The target was an arsenate reductase family protein from an unclassified Helicobacter.

Target sequence: MQETLSIYGIKNCNTMKKAFDFLESKGVPFVFIDYKKIPPSKEFLKEVLKDVSIDILLNKKGTTYKTLDSKPSTQEEILEFLCQKPSAIKRPLVKYQGRFYIESLENILQGP

Starting minibinder sequence: GEEEEEEERLLRLALRELYEYIREQFGLREGDEENIRAREVRKEFDPSKNTYIFEFEFRLNGKIYEFEIIVFPRRRRQ

All structures and all gains or losses in binding were computed predictions, unchecked by experiment.

The first trial combined E24→K and E68→R. The binder's E24, on its first helix, lay against target E43 and F44, while E68, on its third strand, formed a salt bridge with target K11. The variant ranked about level with the parent sequence and was not kept. K24 retained only E43, and R68 merely grazed target I38. New backbone hydrogen bonds to target F30 and F32 may have offset the losses.

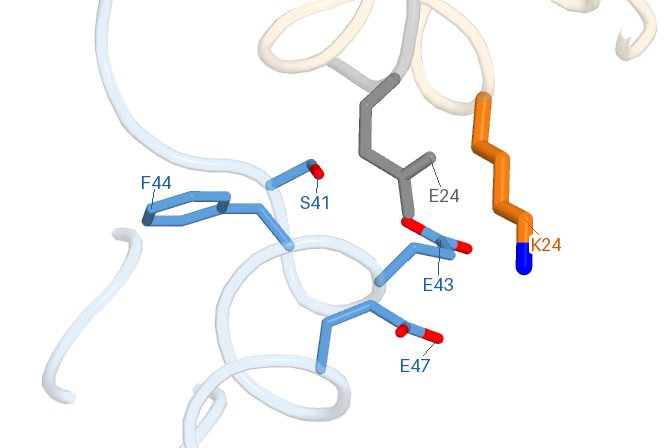
E24→K, with the old side chain gray, the new one orange, and target S41, E43, F44 and E47 blue. The close-ups each come from a single predicted structure, whose polar contacts are dashed; the text goes by what most predictions agree on, which may be fewer bonds.

Next came Q25→E with E68→W. The helical Q25 hydrogen-bonded to target S41 and touched I38 and F44; E68 paired with target K11. This variant came out behind in the prediction. It could not be placed reliably on the target, so contacts offered no explanation.

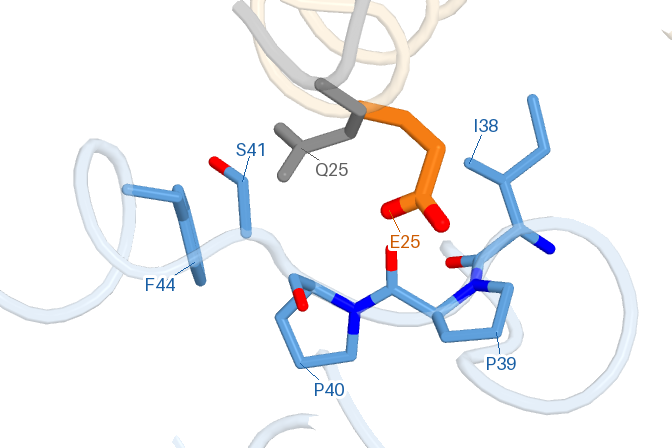
Q25→E overlaid on the parent sequence's pose, near target I38, S41 and F44.

The third trial made Q25→F alone, again replacing the partner of target S41. It ranked lower. The ring rested on target P39, P40 and S41 without the former hydrogen bonds, suggesting that this loop suited a polar amide better.

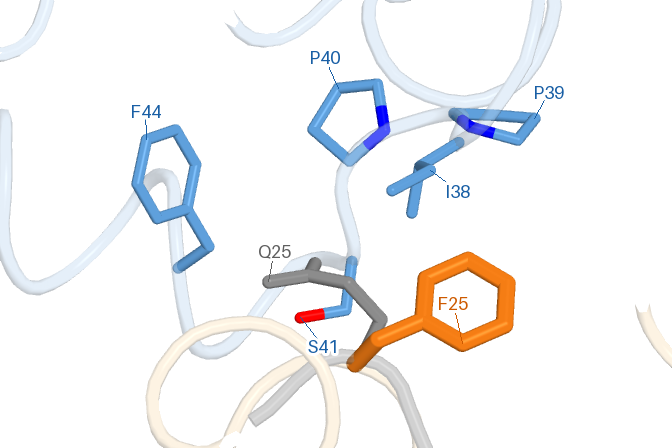
Q25→F beside target I38, P39, P40, S41 and F44.

E17→D and I22→P altered two helix residues, one salt-bridged to target K95 and the other touching target I38. The pair ranked far lower, and no dependable binding geometry emerged. Proline may have disrupted the helix, and aspartate has less reach than glutamate, but their effects could not be separated.

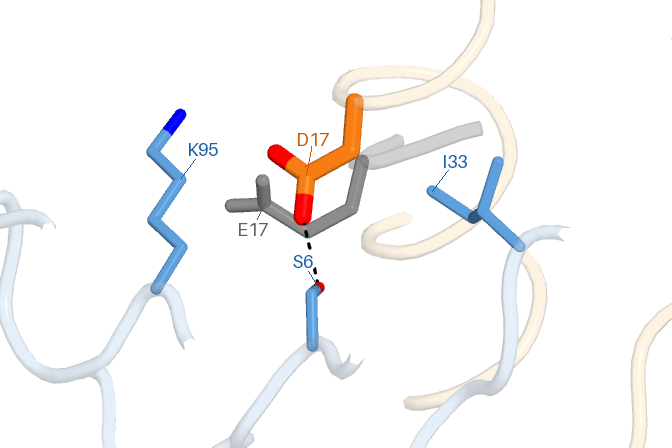
E17→D near target S6, I33 and K95.

In the fifth trial, E24→D shortened the binder side chain lying against target E43 and F44. The prediction put it ahead, and it became the parent sequence. D24 kept only E43, but binder L13 and E17 now reached target V31, and Y21 met target P40. The shorter residue perhaps let the helix settle more favorably, although Q25 lost some contacts.

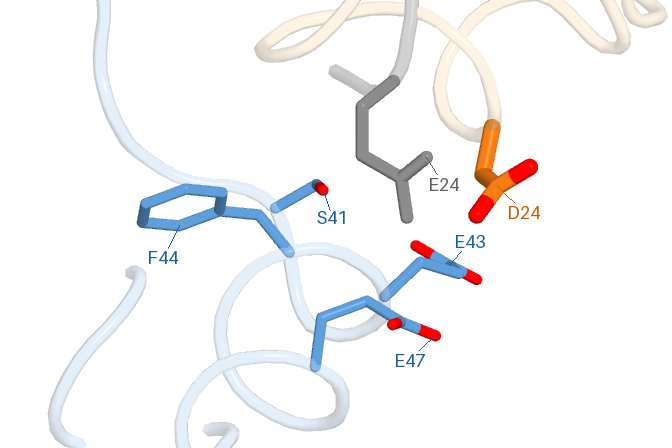
E24→D beside target S41, E43, F44 and E47.

I70→V and R74→Q followed. On the third strand, I70 touched target F32 and shared a backbone hydrogen bond with it; in the following loop, R74 bonded to the backbone of target G27 and leaned on P29. The variant ranked higher, and both mutations were kept. V70 preserved the F32 contacts, as suited a strand-favoring residue, while Q74 retained only P29. Binder F72 gained contact with target F32, and E17 lost its bridge to target K95. Closer packing around F32 may have helped, though neither mutation could be credited alone.

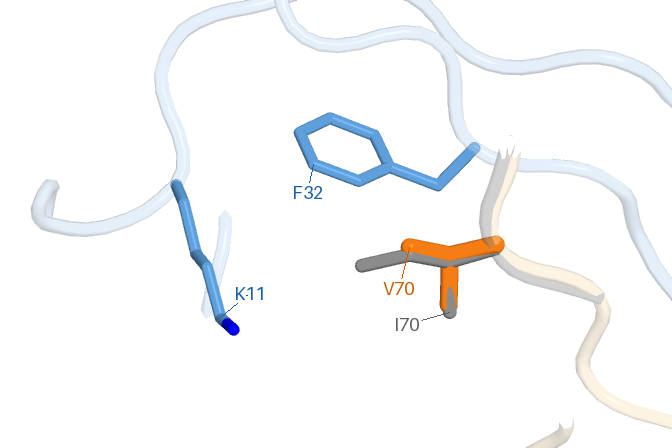
I70→V near target K11 and F32.

The seventh trial paired Q25→F with V71→Y. Q25 then rested on target S41, and the strand residue V71 only brushed target F30 and V31. The result came out far behind in the prediction. F25 stayed on S41 and Y71 scarcely reached target P29, while the binder shifted and lost contacts with target V31 and I33. The added bulk may have been hard to accommodate.

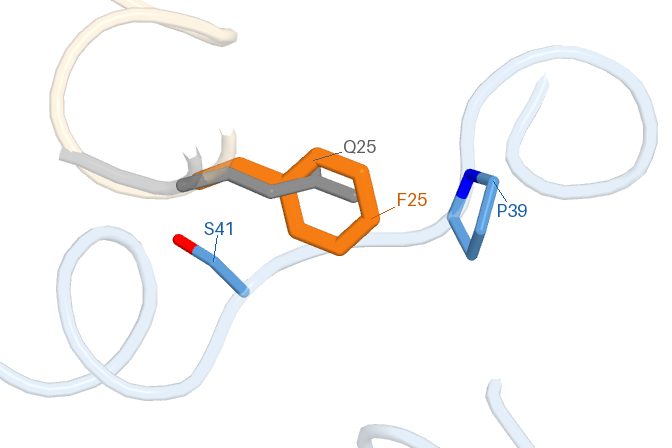
Q25→F next to target P39 and S41.

E17→D was then tried with F67→L. E17 hydrogen-bonded to target S6 and touched V31, while F67, on the third strand, lay against target I38. This combination ranked far lower. L67 still met I38, but D17 touched target T4 and V31 without bonding to S6. The binder moved, and its L13 lost both T4 and V31, so poorer seating of the helix was a plausible cause.

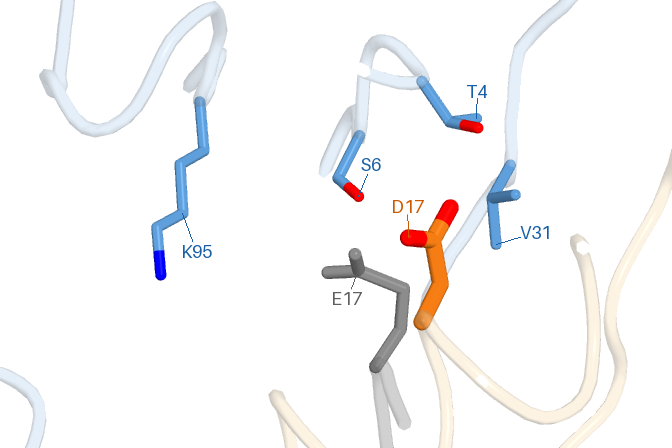
E17→D among target T4, S6, V31 and K95.

In the ninth trial, L13→R replaced the helix leucine that covered target T4 and V31. The prediction placed it far behind. R13 kept T4 and hydrogen-bonded to target Q2 but left V31, and the binder's strand lost packing against target F32 and I33. A long, charged side chain was probably a poor substitute for leucine on this partly nonpolar patch.

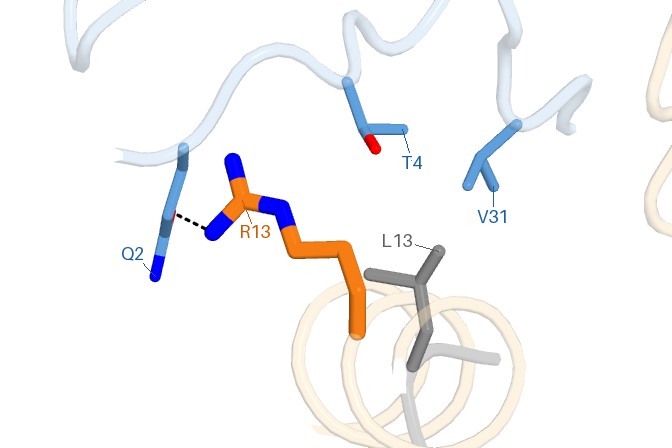
L13→R near target Q2, T4 and V31.

Q25→F and F67→L together changed the residues resting on target S41 and I38, respectively. The variant ranked far below the parent sequence. Its placement was too uncertain to show why.

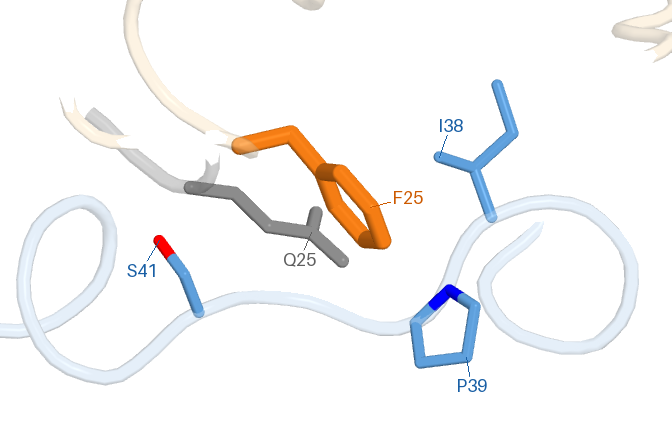
Q25→F overlaid on the parent sequence's pose, beside target I38, P39 and S41.

The eleventh trial applied Q25→F by itself to the current parent sequence, where the glutamine touched target S41. It came out far behind in the prediction. F25 lay on target P39 and S41, and binder F72 lost contact with target F32. As in the third trial, a large ring with no hydrogen-bonding group seemed ill suited to this loop.

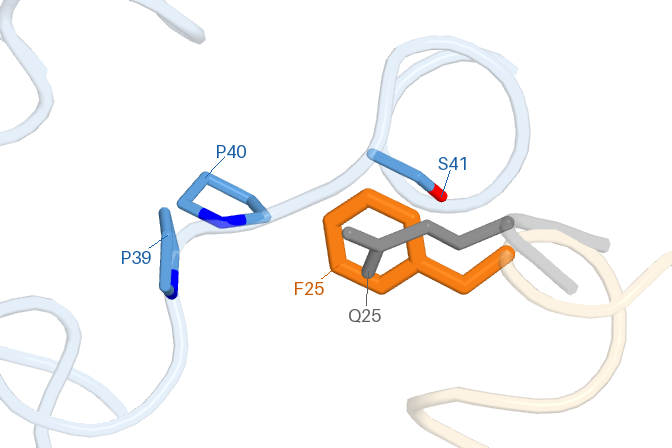
Q25→F alongside target P39, P40 and S41.

F67→L was also made alone, at the strand position touching target I38. It ranked higher and was carried forward. L67 kept that contact, while binder D24 traded target E43 for packing and a backbone hydrogen bond with F44. The smaller hydrophobic residue may have let the helix sit better, despite bringing binder R23 near the like-charged target K95. This suggested that the setbacks in the eighth and tenth trials arose from the accompanying mutations or the combinations.

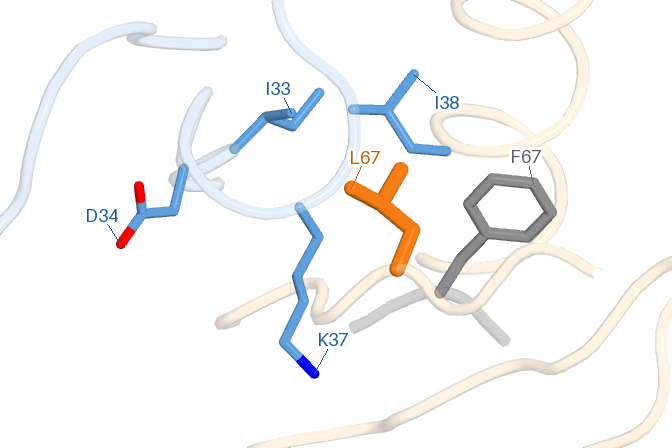
F67→L near target I33, D34, K37 and I38.

The thirteenth trial combined E55→L and E68→Y. E55, on the second strand, formed a salt bridge with target K37, while E68 lightly touched target K11, F32, I33 and D34. The pair ranked far lower. L55 made no lasting contact, and Y68 leaned on K37. Removing two negative charges near the target's lysines probably cost more than the tyrosine returned.

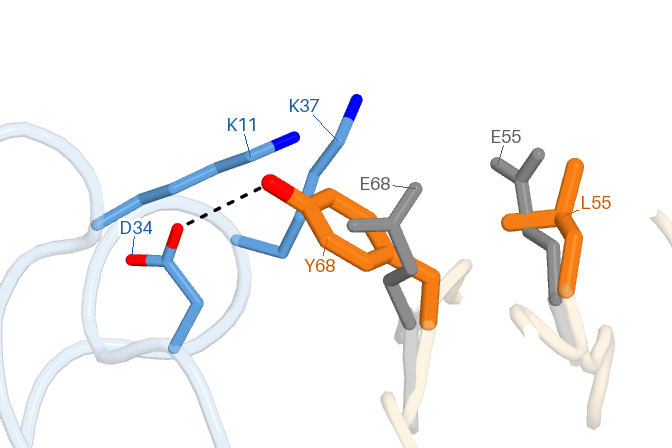
E68→Y and E55→L with target K11, D34 and K37.

E5→R and E20→A both fell on the first helix, where E5 had no consistent target partner and E20 formed a salt bridge with target K95. The variant came out ahead in the prediction and became the parent sequence. Neither new residue held a target contact. Binder E68 gained a backbone hydrogen bond to target D34, although their negative charges also drew close. The K95 bridge appeared dispensable, and longer strand pairing may have helped, but neither mutation was tested separately.

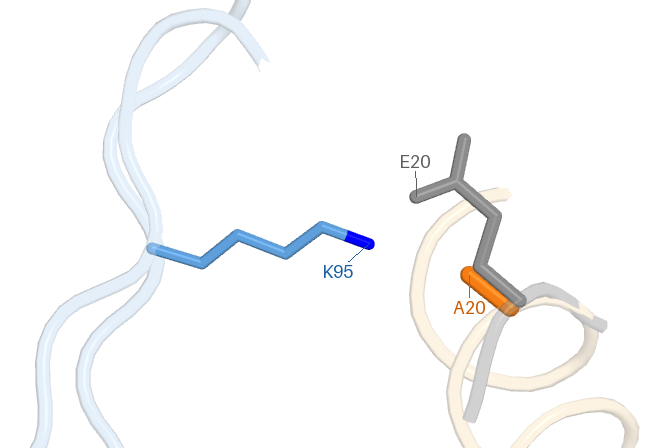
E20→A near target K95.

G27→K added a side chain to a binder loop glycine that only skimmed target E43. It ranked lower. K27 lay against E43 without forming a salt bridge, and binder D24 lost its backbone bond to target F44. Glycine's conformational freedom may have helped position the neighboring helix.

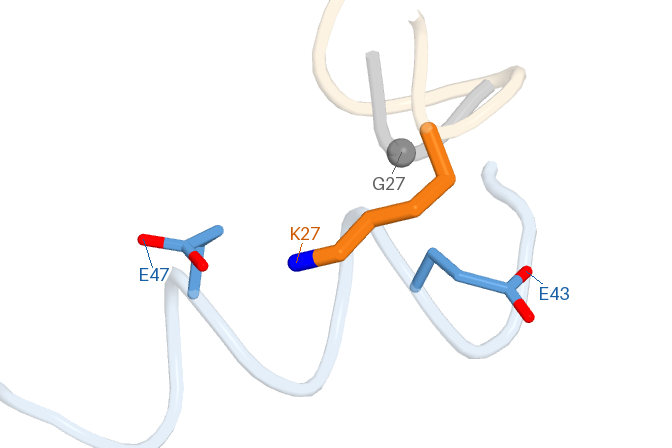
Binder G27→K beside target E43 and E47.

The sixteenth trial joined E17→D with E34→R. E17 bonded to target S6 and touched V31, whereas the loop residue E34 had no regular target contact. In the prediction, the variant fell far behind. D17 bonded to target T4 instead, and R34 found no partner. The binder shifted, costing L13 its packing and Y21 its hydrogen bond to the backbone of target I38. Aspartate may have been too short to hold the helix in place, though it was never tried alone.

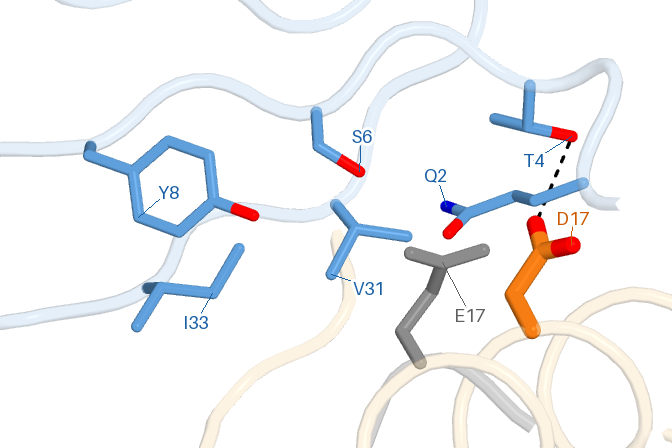
E17→D among target T4, S6, Y8, V31 and I33.

The best design was that of the fourteenth trial, carrying E5→R, E20→A, E24→D, F67→L, I70→V and R74→Q. It ranked far higher than the start, and its interface was predicted with confidence.

Final sequence: GEEEREEERLLRLALRELYAYIRDQFGLREGDEENIRAREVRKEFDPSKNTYIFEFEFRLNGKIYELEIVVFPQRRRQ

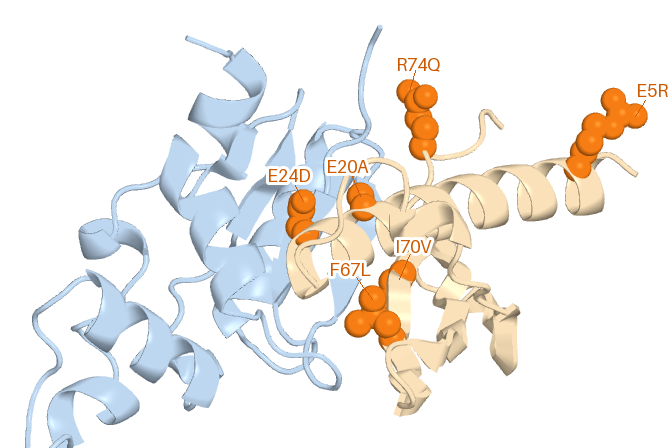
The final complex, with the target pale blue, the binder pale orange and the mutated side chains as orange spheres.

The predictions favored a binder that met this target with both a helix and a strand. On the helix, that meant a hydrophobic L13 over target T4 and V31, a glutamate at 17 reaching target S6, a short D24 by target F44, and a neutral, polar Q25 bonding to the target's P39–S41 loop. The aromatic Y21, never mutated, lay against target Y8, I33, I38 and F44. On the strand, binder E68, V70 and F72 paired through their backbones with target D34, F32 and F30. Leucine was preferred to phenylalanine at 67, where it joined F58 and Y65 around target I38, and the acidic E55, E66 and E68 matched target K37 and K11.

The predictions disfavored arginine at binder position 13, phenylalanine at 25 and lysine at 27. Less certainly, because these mutations came only in pairs, they also argued against shortening E17, placing proline in the helix, or removing the acids that faced the target's K11 and K37.